Antibody variants against a phage terminase small subunit

The target is a putative P27 family phage terminase small subunit from Bacillales: MAHEYKPKNIRKKAAKDVFYTLANELEKVNKLNDKTYLIINNFALLEQIKLDLIDDIRARGVVELFKNGSQEMMRDNKSVDKVMNTIERQRRLLAELRLTPASEREIVGMVATVEESDEFEKY

The starting antibody Fv, with its heavy and light chains each numbered sequentially, is: VH: QVQLQQSGPRLVRPSQTLSLTCAISGDSISKFVALWSWIRQSPSRGLEWLGRTYYITQWLDDYAVSVKSRITVNPDTSRNQFTLQLNSVTPEDTALYYCARDGRSPDGTIIPFAYWGQGTLVTVSS VL: QSALTQPASVSGSPGQSITISCTGTSSDVRRGGVVSWYQQHPDKAPKVLLYEDSKRPSGVSSRFSGSKSGNTASLTISGLQAEDQADYHCSSVVRSGRYVFGGGTKLTVL

Predicted complex (target, then binder):
Amino acid sequence: MAHEYKPKNIRKKAAKDVFYTLANELEKVNKLNDKTYLIINNFALLEQIKLDLIDDIRARGVVELFKNGSQEMMRDNKSVDKVMNTIERQRRLLAELRLTPASEREIVGMVATVEESDEFEKY
Amino acid sequence: QVQLQQSGPRLVRPSQTLSLTCAISGDSISKFVALWSWIRQSPSRGLEWLGRTYYITQWLDDYAVSVKSRITVNPDTSRNQFTLQLNSVTPEDTALYYCARDGRSPDGTIIPFAYWGQGTLVTVSS
Amino acid sequence: QSALTQPASVSGSPGQSITISCTGTSSDVRRGGVVSWYQQHPDKAPKVLLYEDSKRPSGVSSRFSGSKSGNTASLTISGLQAEDQADYHCSSVVRSGRYVFGGGTKLTVL
């Protein structure tokens, strides 16, 4: 059965492509329904948000001056942390889909891998 | 523990491309938003930040306005290194070139250029 | 091309205090920004002394202090010692997170 689910509130082609890839993989395993539709639409919306955040980093710089009262500090652009948050939320959404190992291999490349240090750097 | 080791030719002819490599040990070049820079130093201009590359789901770069039309900084994740390419060099590009990386304080704020390579003197001459 | 102006040289005797200035000369730098300071001995790479105007990384002596007033940052070295003889550089961040350096100051310890 051809599926009739379409992305909602998603503007960017790259994010729409992610939606359709996820929808097609779910249809292959007969898991495309109203519940999984909400999950993949949220995943694609997070992809769009992530792309917008990266655009902000390009425009304003990865390092920004931050004012706290009269003090100025040098820190990561706030969008950097938000990118991390979108990636984490996308991982949680993929886990909710409970895909087969074969379907997961098709999708795994859509979620960026982030290496984090648990230690603060010393200087 | 992060160490930066530079390599590359020390003599480049005018109009050619200057190419230098910075090999990283003690950490991954793909570390989230680690800022990998090239800086050069000459008697007439002092220290001059040229540009950087960093990873955040994709590789991004920023270049100094003065060299933006001629510079490329490329990561090589398989060799855990990054390179400088500076096109169309002139004798004014003669300088001591450094790679560098920003650090982070315990509070998570940025310590600019906390780690430096050993430097490579590049002469641009006929 | 120096958006930050430093004196070309300063000198002092052991035990004295000296101050090196770093002044923004363009609108991009004058709008603020935080200043970092670097010490460079001959034939060596620079080493960070101060960041965020006055913060010292671990291992940097408290003899090095920093301040900022208006568009001028200052590095003060108290209790001057022979090993303080080096070049000193300031840097600042401009819009879009790009960095600029001052022209450098040679400190001579007499």

All structures and effects described here are computed predictions, not measurements, and may not reflect real binding.

Will light G33H let the binder engage the target more strongly? No, it is predicted to bind about as strongly. In this CDR-L1 position, glycine and histidine alike only graze target L65 and E72, so the added ring seems to find little to do. The starting design is kept.

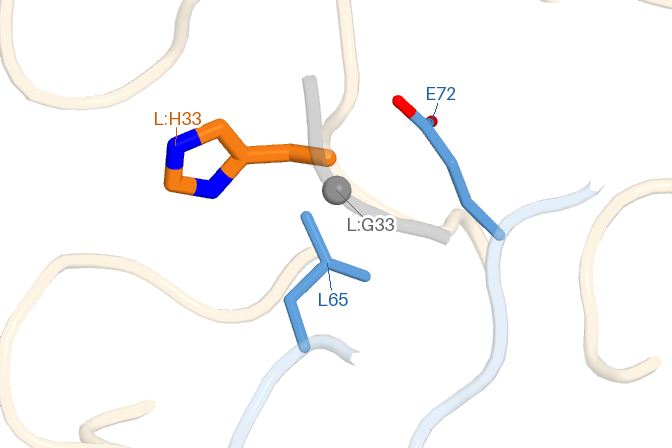
Light G33H, with the old residue in gray, the new one in orange and target L65 and E72 in blue. In every panel, a dashed line is a polar contact in that particular model; the text counts only contacts that most of the models share.

How does heavy I110G alter the interaction with the target? The predicted interaction is greatly diminished. This CDR-H3 isoleucine rests against target strand residues V63, M74 and R75, and its backbone hydrogen-bonds to that of M74. With glycine, the binder cannot be placed reliably. Losing the nonpolar side chain and making the loop more flexible probably removes an anchor, and isoleucine stays.

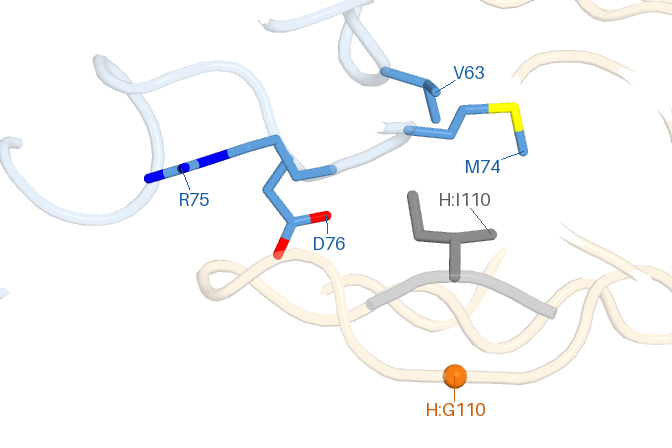
Heavy I110G laid onto the earlier design's pose, with target V63, M74, R75 and D76.

Would heavy V33N make the binder better? Probably, yes. Valine at this CDR-H1 position lies against target V80. Asparagine keeps that contact and adds a hydrogen bond to target D76, which suggests that a small amide suits a spot bordered by both nonpolar and acidic residues. Elsewhere, heavy Y115 gains a hydrogen bond to target E121, while heavy Y54 loses its packing with target I57. This variant becomes the best design so far.

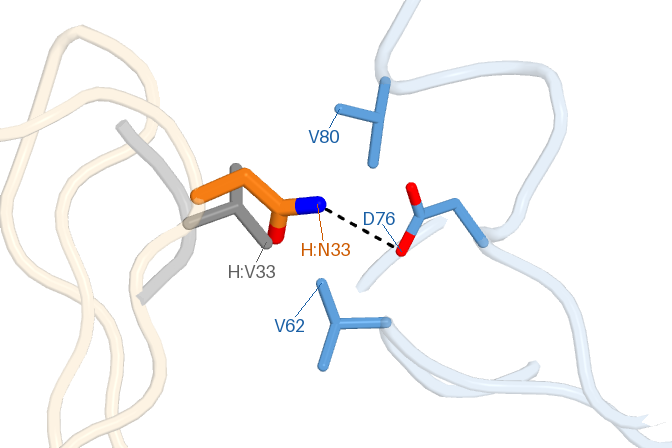
Heavy V33N beside target V62, D76 and V80.

With heavy K31Y/I110W, is binding tightened or loosened? Greatly loosened, by the look of the prediction. Heavy K31 only skims target E115 and S117, whereas heavy I110 fits against target V63, M74 and R75. The variant has no dependable pose and is dropped. Tryptophan may be too bulky for the isoleucine's place, though the two changes cannot be separated.

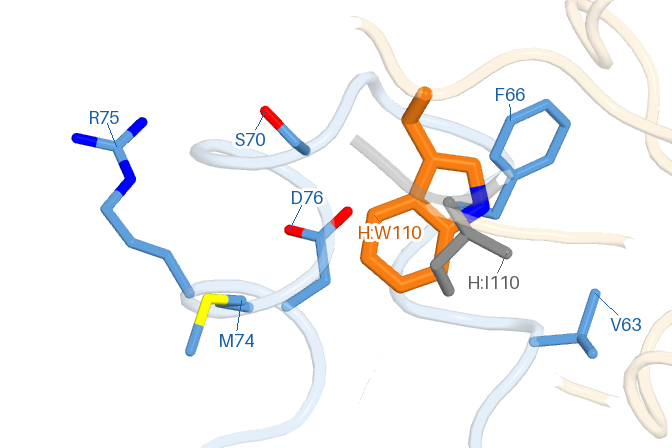
Heavy I110W among target V63, F66, S70, M74, R75 and D76.

Will heavy N33V/S105G make the binder hold the target more strongly? No, less strongly, according to the model. Returning to valine removes the hydrogen bond to target D76 and leaves only a faint contact with V80. In CDR-H3, heavy position 105 stays marginal, near target F120. Given the result for V33N alone, the reversal is the likelier cause, and asparagine is retained.

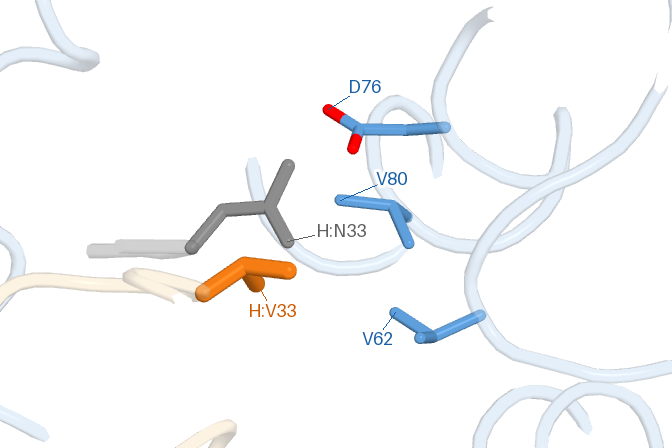
Heavy N33V beside target V62, D76 and V80.

What does light E52I do to the interaction? It leaves the predicted interaction essentially unaltered. The CDR-L2 glutamate brushes target E72, M73 and M74, and isoleucine presses more closely against them. However, heavy Q58 loses its hydrogen bond to target R58, and light D53 comes near the like charge of target E72. Gains and losses may cancel, and the change is not kept.

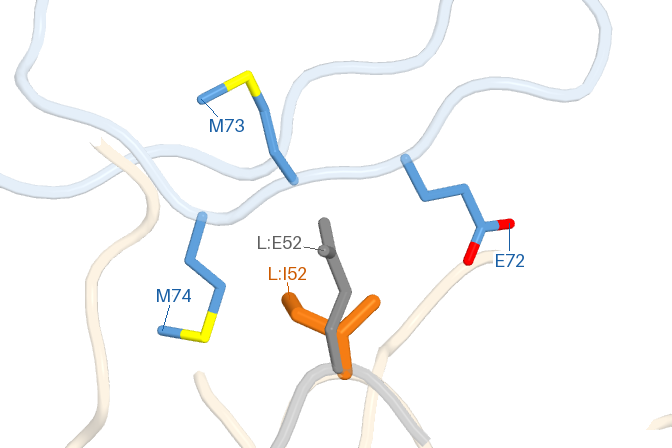
Light E52I alongside target E72, M73 and M74.

Would heavy T57S with light D53N improve the binder? Probably, yes. In CDR-H2, threonine contacts target K50, I87 and A112, while the smaller serine keeps only K50. In CDR-L2, aspartate has no stable partner, but asparagine hydrogen-bonds to target E72. A neutral amide plausibly suits this acidic neighbor better than a negative charge does, although neither change is tested alone. Both join heavy N33 in the best design so far.

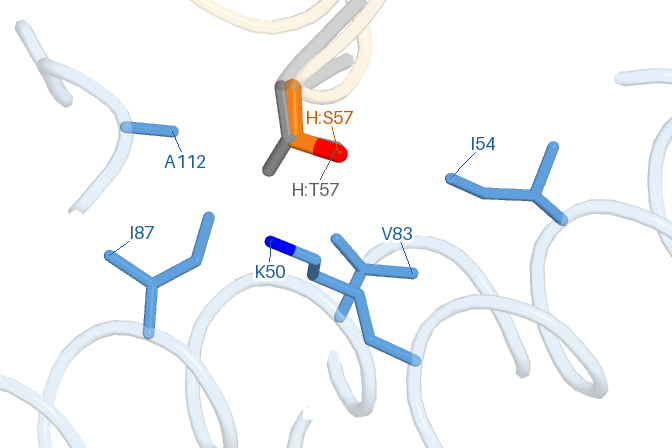
Heavy T57S with target K50, I54, V83, I87 and A112.

Does heavy Y55F tighten or loosen binding? Seemingly neither, in the prediction. The CDR-H2 tyrosine makes only glancing contact with target loop residues A112 and T113, and phenylalanine does the same while also grazing V114. The hydroxyl appears to contribute little, and the change is not carried forward.

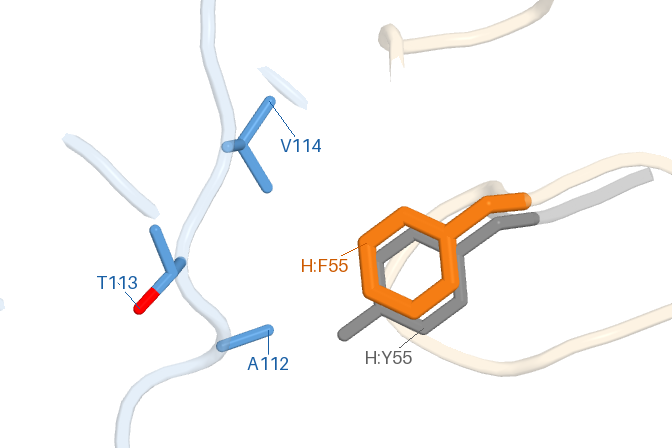
Heavy Y55F near target A112, T113 and V114.

Will light P57W/G97W let the binder engage more strongly? No, it is expected to bind far less strongly. Light position 57 loses its faint contact with target Y123, while the new CDR-L3 tryptophan leans on target V63 and M74. The pose shifts, and heavy F32, N33 and Q58 lose contacts with target V83, V80 and R58, respectively. The added bulk may displace the binder at a cost its new contacts cannot repay. Neither change is kept.

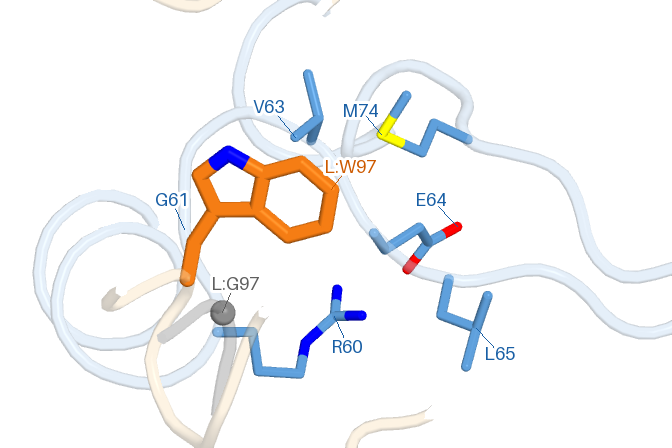
Light G97W with target R60, G61, V63, E64, L65 and M74.

How does heavy L60D with light S58I affect the interaction? The modelled interaction is sharply diminished. The CDR-H2 leucine covers target I54. Aspartate instead forms a salt bridge with target R58, which loses its hydrogen bond to heavy Q58. Light position 58 also gives up a slight contact with target Y123. An exposed charge pair may be a poor trade for nonpolar packing, but either change could be responsible, and both are dropped.

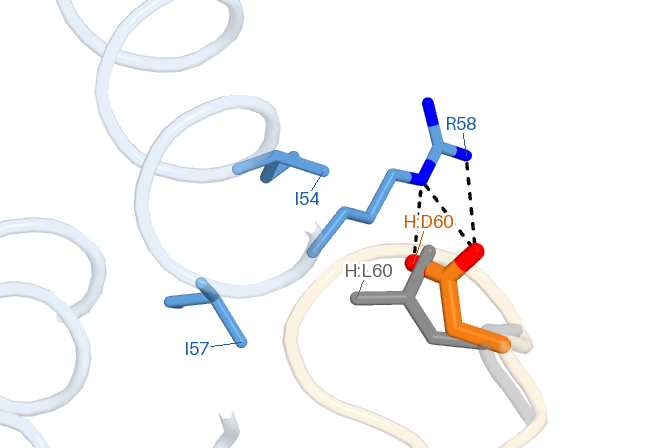
Heavy L60D beside target I54, I57 and R58.

Would heavy S28Y with light V34F make a better binder? Probably not; it looks worse. Heavy position 28 hardly reaches target E115 with either residue. Light V34 nestles against target L65, E72, M73 and M74, and phenylalanine loses L65. Heavy I110 also loses its backbone hydrogen bond to target M74, and heavy P112 its packing there. The larger ring may crowd CDR-H3, though its effect is not isolated. The pair is set aside.

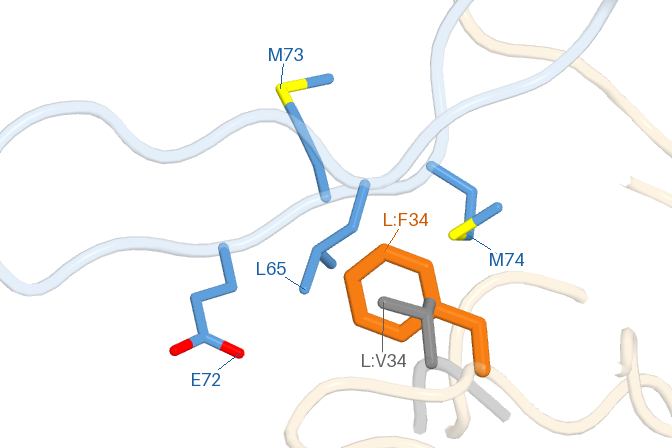
Light V34F with target L65, E72, M73 and M74.

With heavy S57Y and light Y99I, is binding tighter or looser? It is predicted to be much looser. The new heavy tyrosine reaches target I54 and I87 as well as K50, but neighboring heavy I56 trades target V80 and V83 for I57. In CDR-L3, light Y99 lies against target M74, whereas the shorter isoleucine makes no lasting contact. Either disturbance could explain the drop, and neither change is kept.

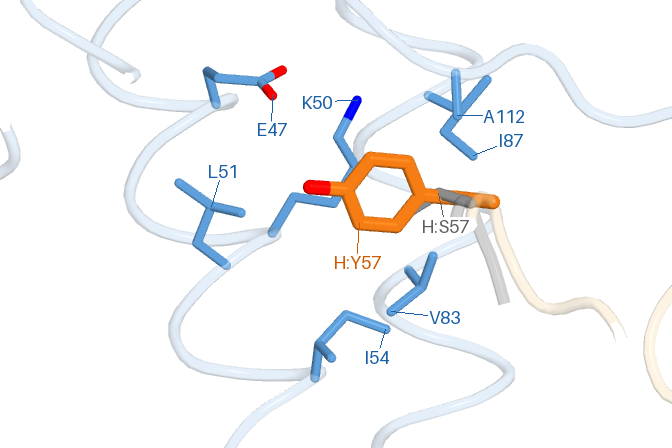
Heavy S57Y among target residues including K50, I54, V83 and I87.

Will heavy I110G with light G33A strengthen engagement? No, predicted binding is far weaker. Heavy I110's side chain is no longer there to cover target V63, M74 and R75, and again no reliable pose emerges. Light G33 only skirts target L65 and E72 and tolerates histidine, so I110G, already damaging alone, is the probable cause. The best design so far stands.

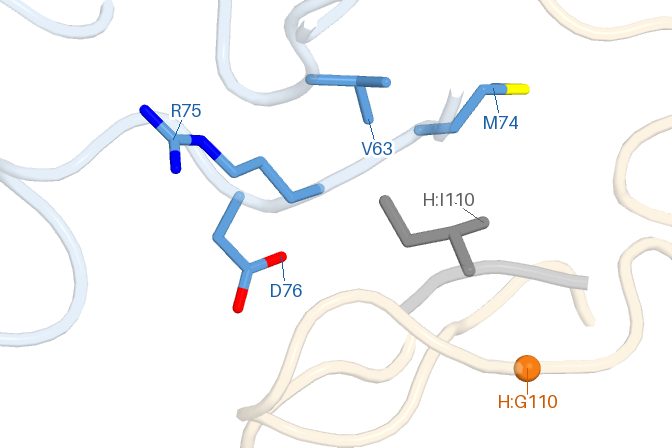
Heavy I110G superimposed on the earlier design's pose, near target V63, M74, R75 and D76.

How does heavy F32R alter the interaction? The computed interaction is diminished. This CDR-H1 phenylalanine sits on a nonpolar patch formed by target V80, V83, M84 and V114. Arginine keeps M84 and makes salt bridges with target D81 and E116, plus a backbone hydrogen bond with E115. These apparently do not compensate for the ring's packing and for losses elsewhere, including the hydrogen bond from heavy Q58 to target R58. Phenylalanine stays.

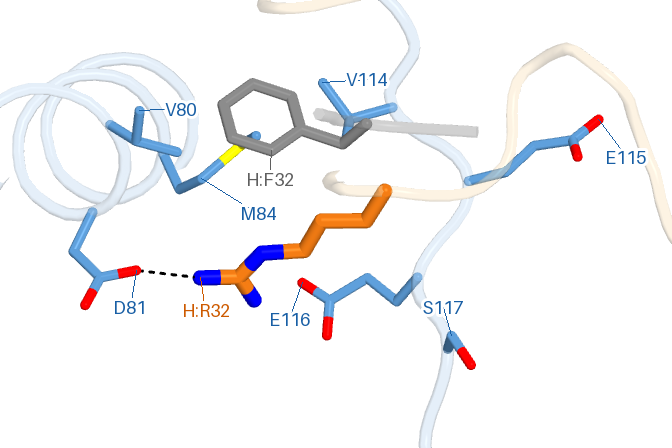
Heavy F32R with target V80, D81, M84 and V114 through S117.

Would light S96R/G97S make the binder better? Probably, yes. In CDR-L3, glycine scarcely meets target V63, whereas light S97 fits against target G61 and V63 and hydrogen-bonds to the backbone of V62 and V63. Light R96, like the serine it replaces, only brushes the target, now from R58 to G61. Light E52 also gains a hydrogen bond to the backbone of target M74. The contacts point toward S97, but the credit belongs to the pair, and both are kept.

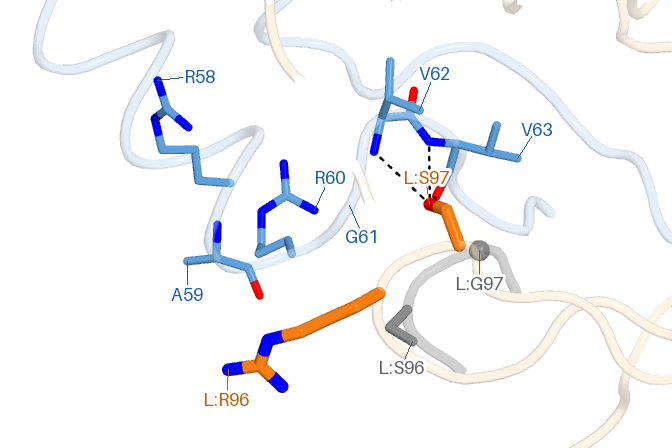
Light S96R/G97S alongside target R58 through V63.

This variant is the best overall. It carries heavy V33N/T57S and light D53N/S96R/G97S, and is predicted to be far better than the start, with a confidently modelled interface. Its sequence is: VH: QVQLQQSGPRLVRPSQTLSLTCAISGDSISKFNALWSWIRQSPSRGLEWLGRTYYISQWLDDYAVSVKSRITVNPDTSRNQFTLQLNSVTPEDTALYYCARDGRSPDGTIIPFAYWGQGTLVTVSS VL: QSALTQPASVSGSPGQSITISCTGTSSDVRRGGVVSWYQQHPDKAPKVLLYENSKRPSGVSSRFSGSKSGNTASLTISGLQAEDQADYHCSSVVRRSRYVFGGGTKLTVL

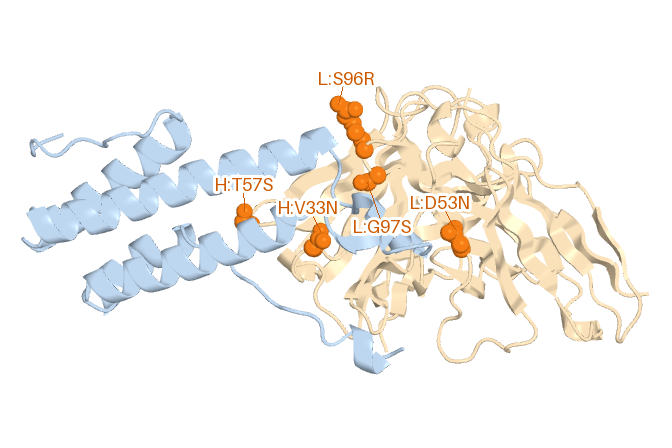
The whole final complex, with the target in pale blue, the binder in pale orange and side chains that differ from the start as orange spheres.

For this target, the predictions favor well-fitted nonpolar contacts in two regions. On the strands around target V63 and M74, heavy I110 appears to be the anchor, accompanied by heavy P112 and light V34, V93 and Y99. On the helices, the favored arrangement has aromatic heavy F32 and aliphatic heavy I56 over target V80 and V83, with heavy L60 against target I54.

Around these regions, the predictions favor small, neutral hydrogen-bonding side chains. The clearest case is heavy N33 facing target D76. Light N53 facing target E72, light S97 along the target backbone and heavy S57 are supported only as members of pairs.

The predictions argue against glycine at heavy 110 and arginine at heavy 32, despite the latter's salt bridges. Less certainly, since the changes come in pairs, they disfavor aspartate at heavy 60, isoleucine at light 99, and large aromatic rings at heavy 57 and 110 or light 34, 57 and 97.